Client: This site on the ubiquitin-like modifier HUB1 puts greasy helical side chains beside a cluster of acids and a few basic groups. How does an antibody cover the hydrocarbon without stranding the charges?

The target sequence is MQLWIYKAAMIEIVCNDRLGKKVRVKCNPDDTIRDLKLLIAAQTGTKPEKIVLKKWYTVYKDHITLDDYEIHDGMNLEMYYQ

The starting antibody Fv is VH: EVQLVESGGGLVQPGGSLRLSCAASGFTSSFAFMHWVRQAPGKGLEWVASIFLLNPSPSYADSVKGRFTISADTSKNTAYLQMNSLRAEDTAVYYCAREEIFRLGGRLVYNIQYWGQGTLVTVSS VL: DIQMTQSPSSLSASVGDRVTITCRASQSINNRLAWYQQKPGKAPKLLIYSASTLQSGVPSRFSGSRSGTDFTLTISSLQPEDFATYYCQQSILSPYTFGQGTKVEIK

Consultant: It begins with HC F31, HC F33, HC F52 and HC L54 over the target's L38, A42 and P48, while HC R103, HC R107 and LC R32 pair with its D31, D30 and D35. HC and LC mark the antibody's heavy and light chains, and unprefixed residues are the target's. Numbering runs sequentially along each chain. Every structure and change in binding here is computed, not measured. Each step is compared with the baseline, the best design so far.

Client: In your opinion, does HC F52->L push affinity up or down?

Consultant: Down, by prediction, so the baseline stays. Leucine still lies against L38 and P48, and HC R103 even picks up M10. The contacts alone don't explain the loss, though a broad ring may cover that patch better.

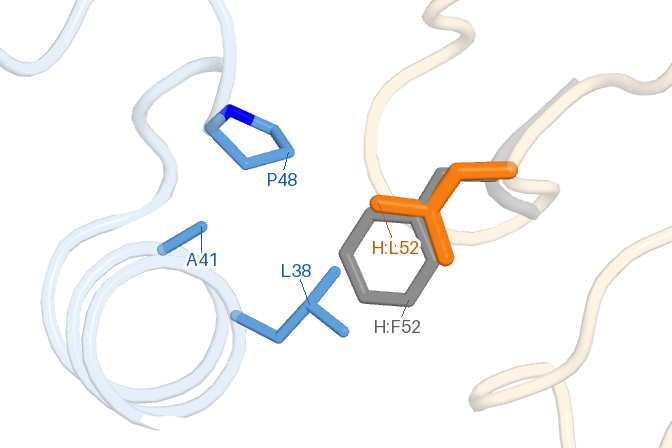
HC F52->L beside target L38, A41 and P48, with the old side chain gray, the new one orange and target residues blue. Throughout, dashed lines are the polar contacts of just the one model drawn; only those that persist from model to model count as bonds in the text.

Client: True or false: HC F33->I + HC P56->G changes binding very little.

Consultant: False; predicted binding deteriorates sharply, and no reliable bound arrangement emerges. In the baseline, HC F33 rests on L38 and HC P56 only grazes K47. Losing the ring could loosen the packing and glycine could slacken the loop, but their effects can't be separated.

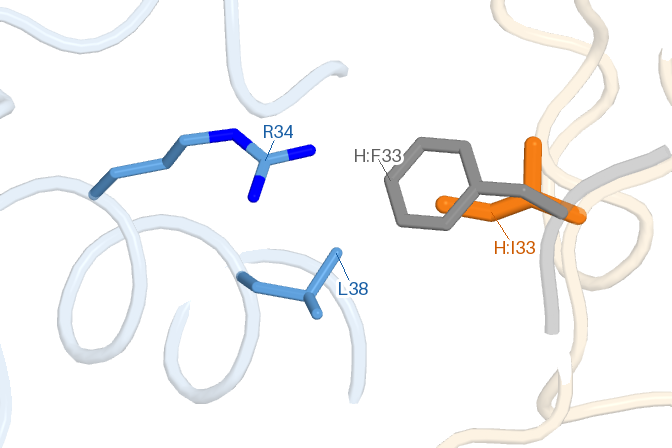
HC F33->I near target R34 and L38.

Client: Is HC F31->M + LC R32->L neutral for binding?

Consultant: No, it's predicted to be very detrimental, with the antibody's placement uncertain. HC F31 normally covers L38 and A42, and LC R32 forms a salt bridge with D35. Methionine is more flexible than the ring and leucine cannot pair with an acid, so either might be responsible.

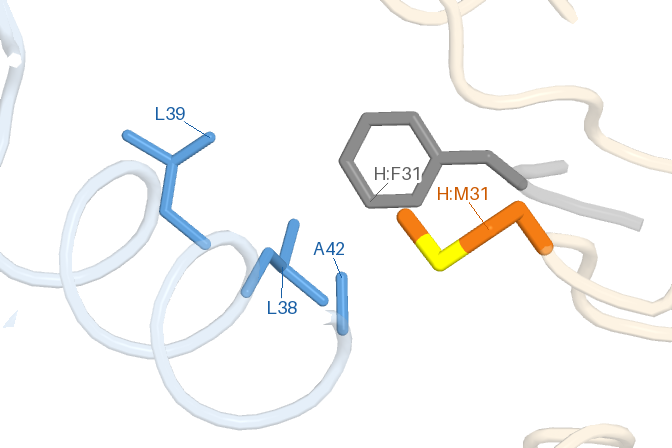
HC F31->M near target L38, L39 and A42.

Client: Does HC Y110->F weaken or strengthen the grip?

Consultant: Neither; the modelled grip is essentially unchanged, and the baseline stands. The hydrogen bond to D35 goes, but the ring still presses on D35 and L38. Elsewhere, HC F33 reaches R34, HC N55 reaches K47 and HC R103 reaches M10. The hydroxyl seems dispensable, perhaps because D35 still has LC R32.

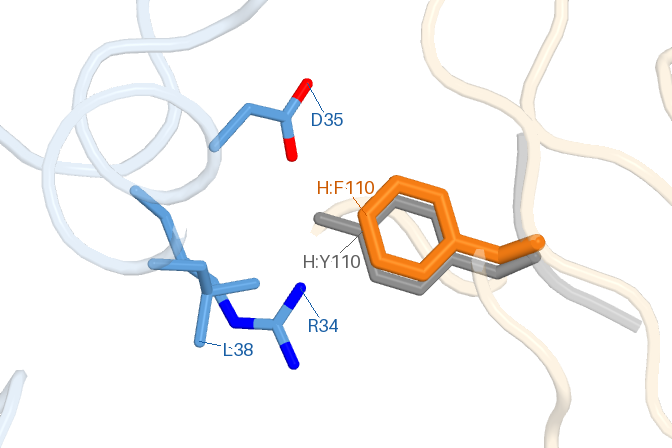
HC Y110->F with target R34, D35 and L38.

Client: Tighter or looser after HC N55->Q + HC R103->W?

Consultant: Looser, as computed, so neither is kept. Glutamine trades asparagine's hydrogen bonds to the A41 and T46 backbone for one to G45, and adds contact with K47. Tryptophan leans on M10 but gives up arginine's salt bridge to D31 and hydrogen bond to the K26 backbone. HC L108 also loses its backbone bond to D31. Stripping that acid of partners is a plausible cost, though glutamine may contribute.

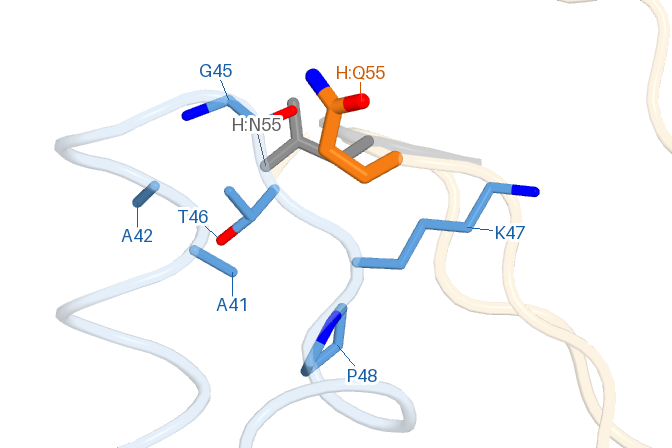
HC N55->Q beside target A41, A42 and G45 through P48.

Client: Quick question: does HC F52->I + HC S57->I make it bind better?

Consultant: No, it's predicted to bind far worse, and the baseline holds. HC I52 keeps L38 but misses P48. HC I57 merely brushes E49, whereas serine hydrogen-bonds to it and touches P48. Both positions thus let go of P48, and the bond from HC L108 to D31 disappears too.

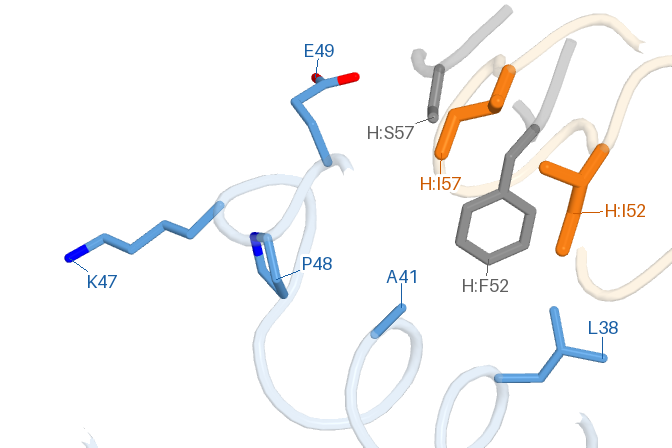
HC F52->I + HC S57->I with target L38, A41, K47, P48 and E49.

Client: Which way does HC F52->N + LC L93->Y push affinity?

Consultant: Far down in the prediction, with no dependable picture of the complex. Polar asparagine seems a poor cover for L38 and P48, consistent with the other replacements of HC F52. However, tyrosine also adds bulk where LC L93 meets H63, so the blame may be shared.

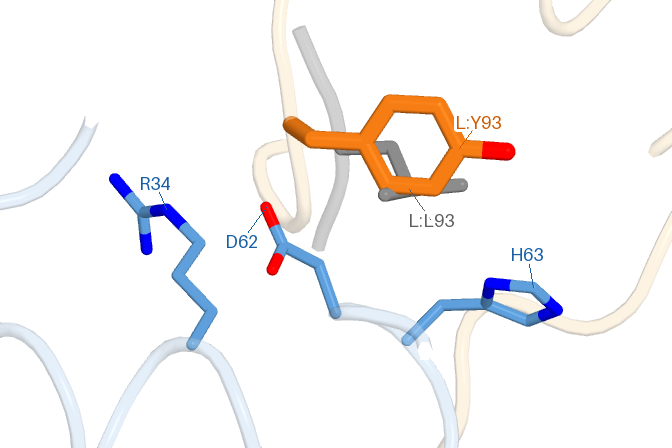
LC L93->Y near target R34, D62 and H63.

Client: True or false: HC F31->E + LC R32->N leaves binding much as it is.

Consultant: False; computed binding falls steeply, again without a trustworthy docked structure. Glutamate would put a charge against nonpolar L38 and A42, while asparagine removes the charge facing D35. Both look unfavorable, but neither is tested alone.

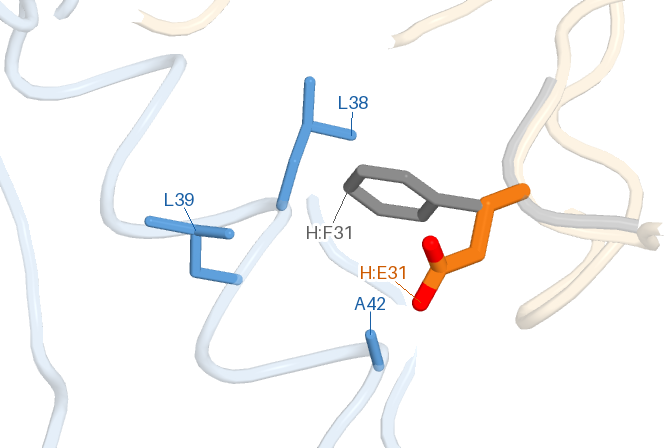
HC F31->E near target L38, L39 and A42, with the variant laid onto the earlier design's pose.

Client: Is LC R32->K + LC P95->V a neutral change?

Consultant: No, it's predicted to be beneficial, and the pair enters the baseline. Lysine preserves the salt bridge to D35, while LC position 95 has no lasting target contact as either residue. LC L93 gains D62, and LC Y96 loses its hydrogen bond to R34. Replacing proline may let that loop settle differently, but neither substitution can claim the credit alone.

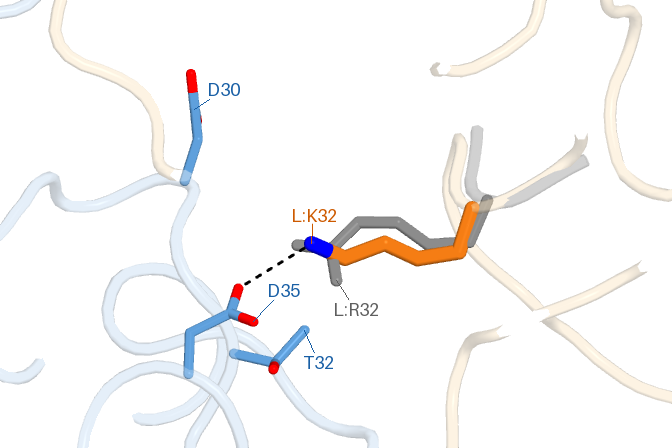
LC R32->K with target D30, T32 and D35.

Client: Does HC F33->L + HC R107->S strengthen or weaken the grip?

Consultant: It weakens the predicted grip, so both are dropped. Leucine leaves L38 and only skims R34. Serine, short and uncharged, hardly reaches D30 and D31, whereas arginine lies along D30 and forms a salt bridge with it. A nonpolar contact and a charge pair vanish together.

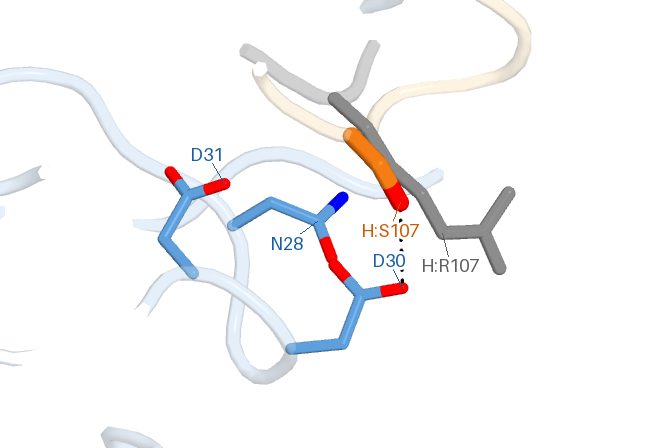
HC R107->S near target N28, D30 and D31.

Client: Tighter or looser with HC P56->Y + HC Y110->D?

Consultant: Much looser in the model, leaving the baseline in place. HC Y56 finds no stable contact. HC D110 forms a salt bridge with R34 but abandons the ring's hold on D35 and L38. Despite new contacts with L39, H63 and T32 elsewhere, HC F52 comes off both L38 and P48. The new charge pair apparently cannot repay the lost packing.

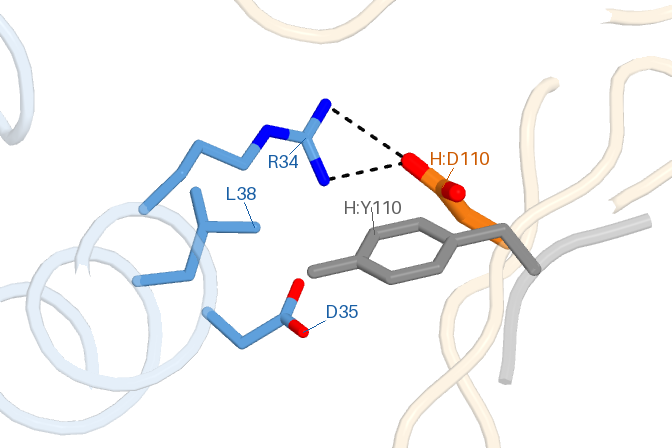
HC Y110->D with target R34, D35 and L38.

Client: Does HC F33->L + LC L93->P improve binding?

Consultant: No, predicted binding is far worse, and neither is retained. HC L33 again misses L38. Proline keeps D62 but loses H63, and HC L108 loses its bond to D31. Proline's constrained backbone may distort the loop, though it is never tried here alone.

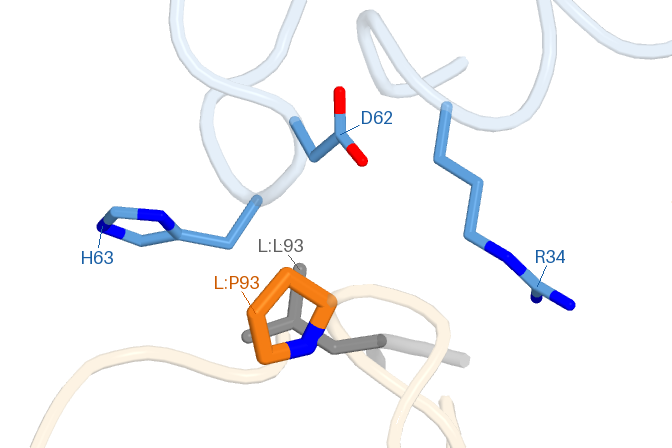
LC L93->P near target R34, D62 and H63.

Client: What's your view of HC R103->A + LC L93->V: affinity up or down?

Consultant: Down, the prediction says, so the baseline is unchanged. Alanine forfeits arginine's contacts with M10, K26 and D31, and valine keeps H63 but not D62. HC L108 loses D31 and HC S57 loses P48. New hydrogen bonds to R34 from LC S91 and LC Y96 don't appear to compensate.

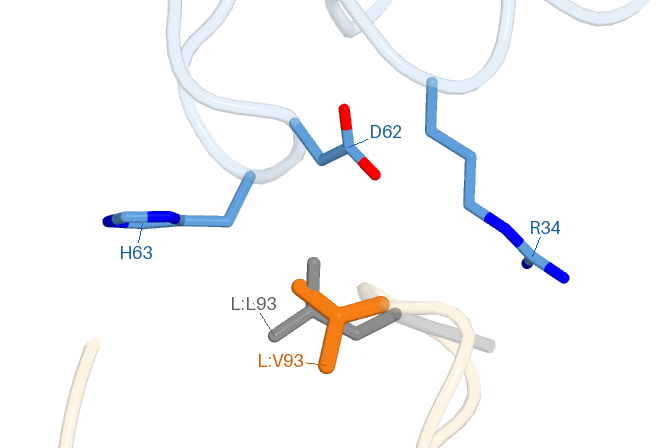
LC L93->V beside target R34, D62 and H63.

Client: True or false: HC R107->Q + LC L93->W makes little difference to binding.

Consultant: False; modelled binding deteriorates, and the pair is set aside. Tryptophan adds a hydrogen bond to H63 but loses D62. Glutamine, like serine earlier, scarcely meets D30, suggesting that arginine's reach and charge matter. The bonds from HC R103 to K26 and HC L108 to D31 also go, although LC S91 gains one to R34.

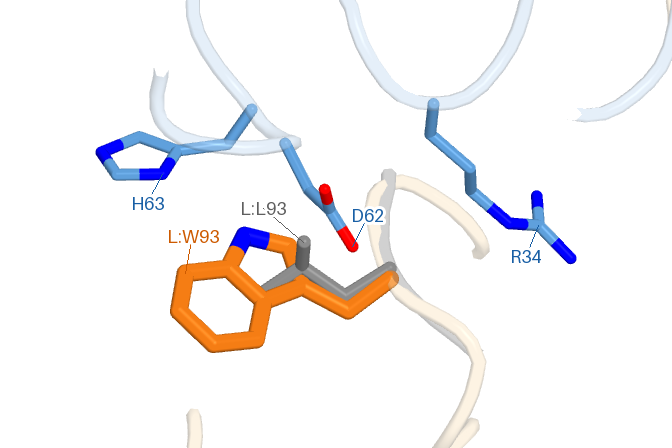
LC L93->W with target R34, D62 and H63.

Client: Is HC N55->V neutral as far as binding goes?

Consultant: No, it's computed to be beneficial, and it joins the baseline. Asparagine's hydrogen bonds to the A41 and T46 backbone give way to packing against A41, G45, T46 and K47. A compact nonpolar group probably fits this turn well and is cheaper to pull out of water than an amide.

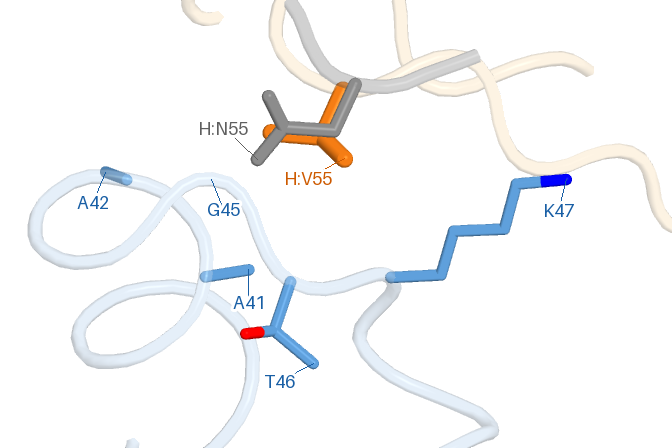
HC N55->V beside target A41, A42, G45, T46 and K47.

Client: Which design comes out best overall?

Consultant: The one carrying HC N55->V + LC R32->K + LC P95->V. It is predicted to bind far better than the start, and its interface is modelled with confidence.

Its sequence is VH: EVQLVESGGGLVQPGGSLRLSCAASGFTSSFAFMHWVRQAPGKGLEWVASIFLLVPSPSYADSVKGRFTISADTSKNTAYLQMNSLRAEDTAVYYCAREEIFRLGGRLVYNIQYWGQGTLVTVSS VL: DIQMTQSPSSLSASVGDRVTITCRASQSINNKLAWYQQKPGKAPKLLIYSASTLQSGVPSRFSGSRSGTDFTLTISSLQPEDFATYYCQQSILSVYTFGQGTKVEIK

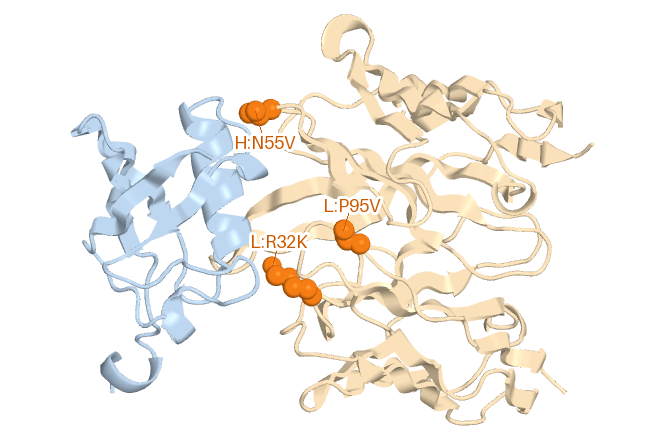
The whole final complex, with the target pale blue, the antibody pale orange and side chains that differ from the start as orange spheres.

Client: So what does this target want from a binder?

Consultant: The predictions favor rings over the nonpolar patch: HC F31 on A42, HC F33 on L38, HC F52 on L38 and P48, and tyrosine or phenylalanine at HC 110. They favor valine at HC 55 against the neighboring turn, small polar HC S57 beside E49, and LC L93 across D62 and H63.

For the acids they favor long positive side chains: HC R107 for D30, HC R103 for D31, and LC K32, which arrives together with LC V95, for D35. Designs that shrink the rings, put polar groups on the nonpolar patch or remove those positive charges are predicted to fare worse. Only HC 52, HC 55 and HC 110 are tested singly, so the other preferences are less certain.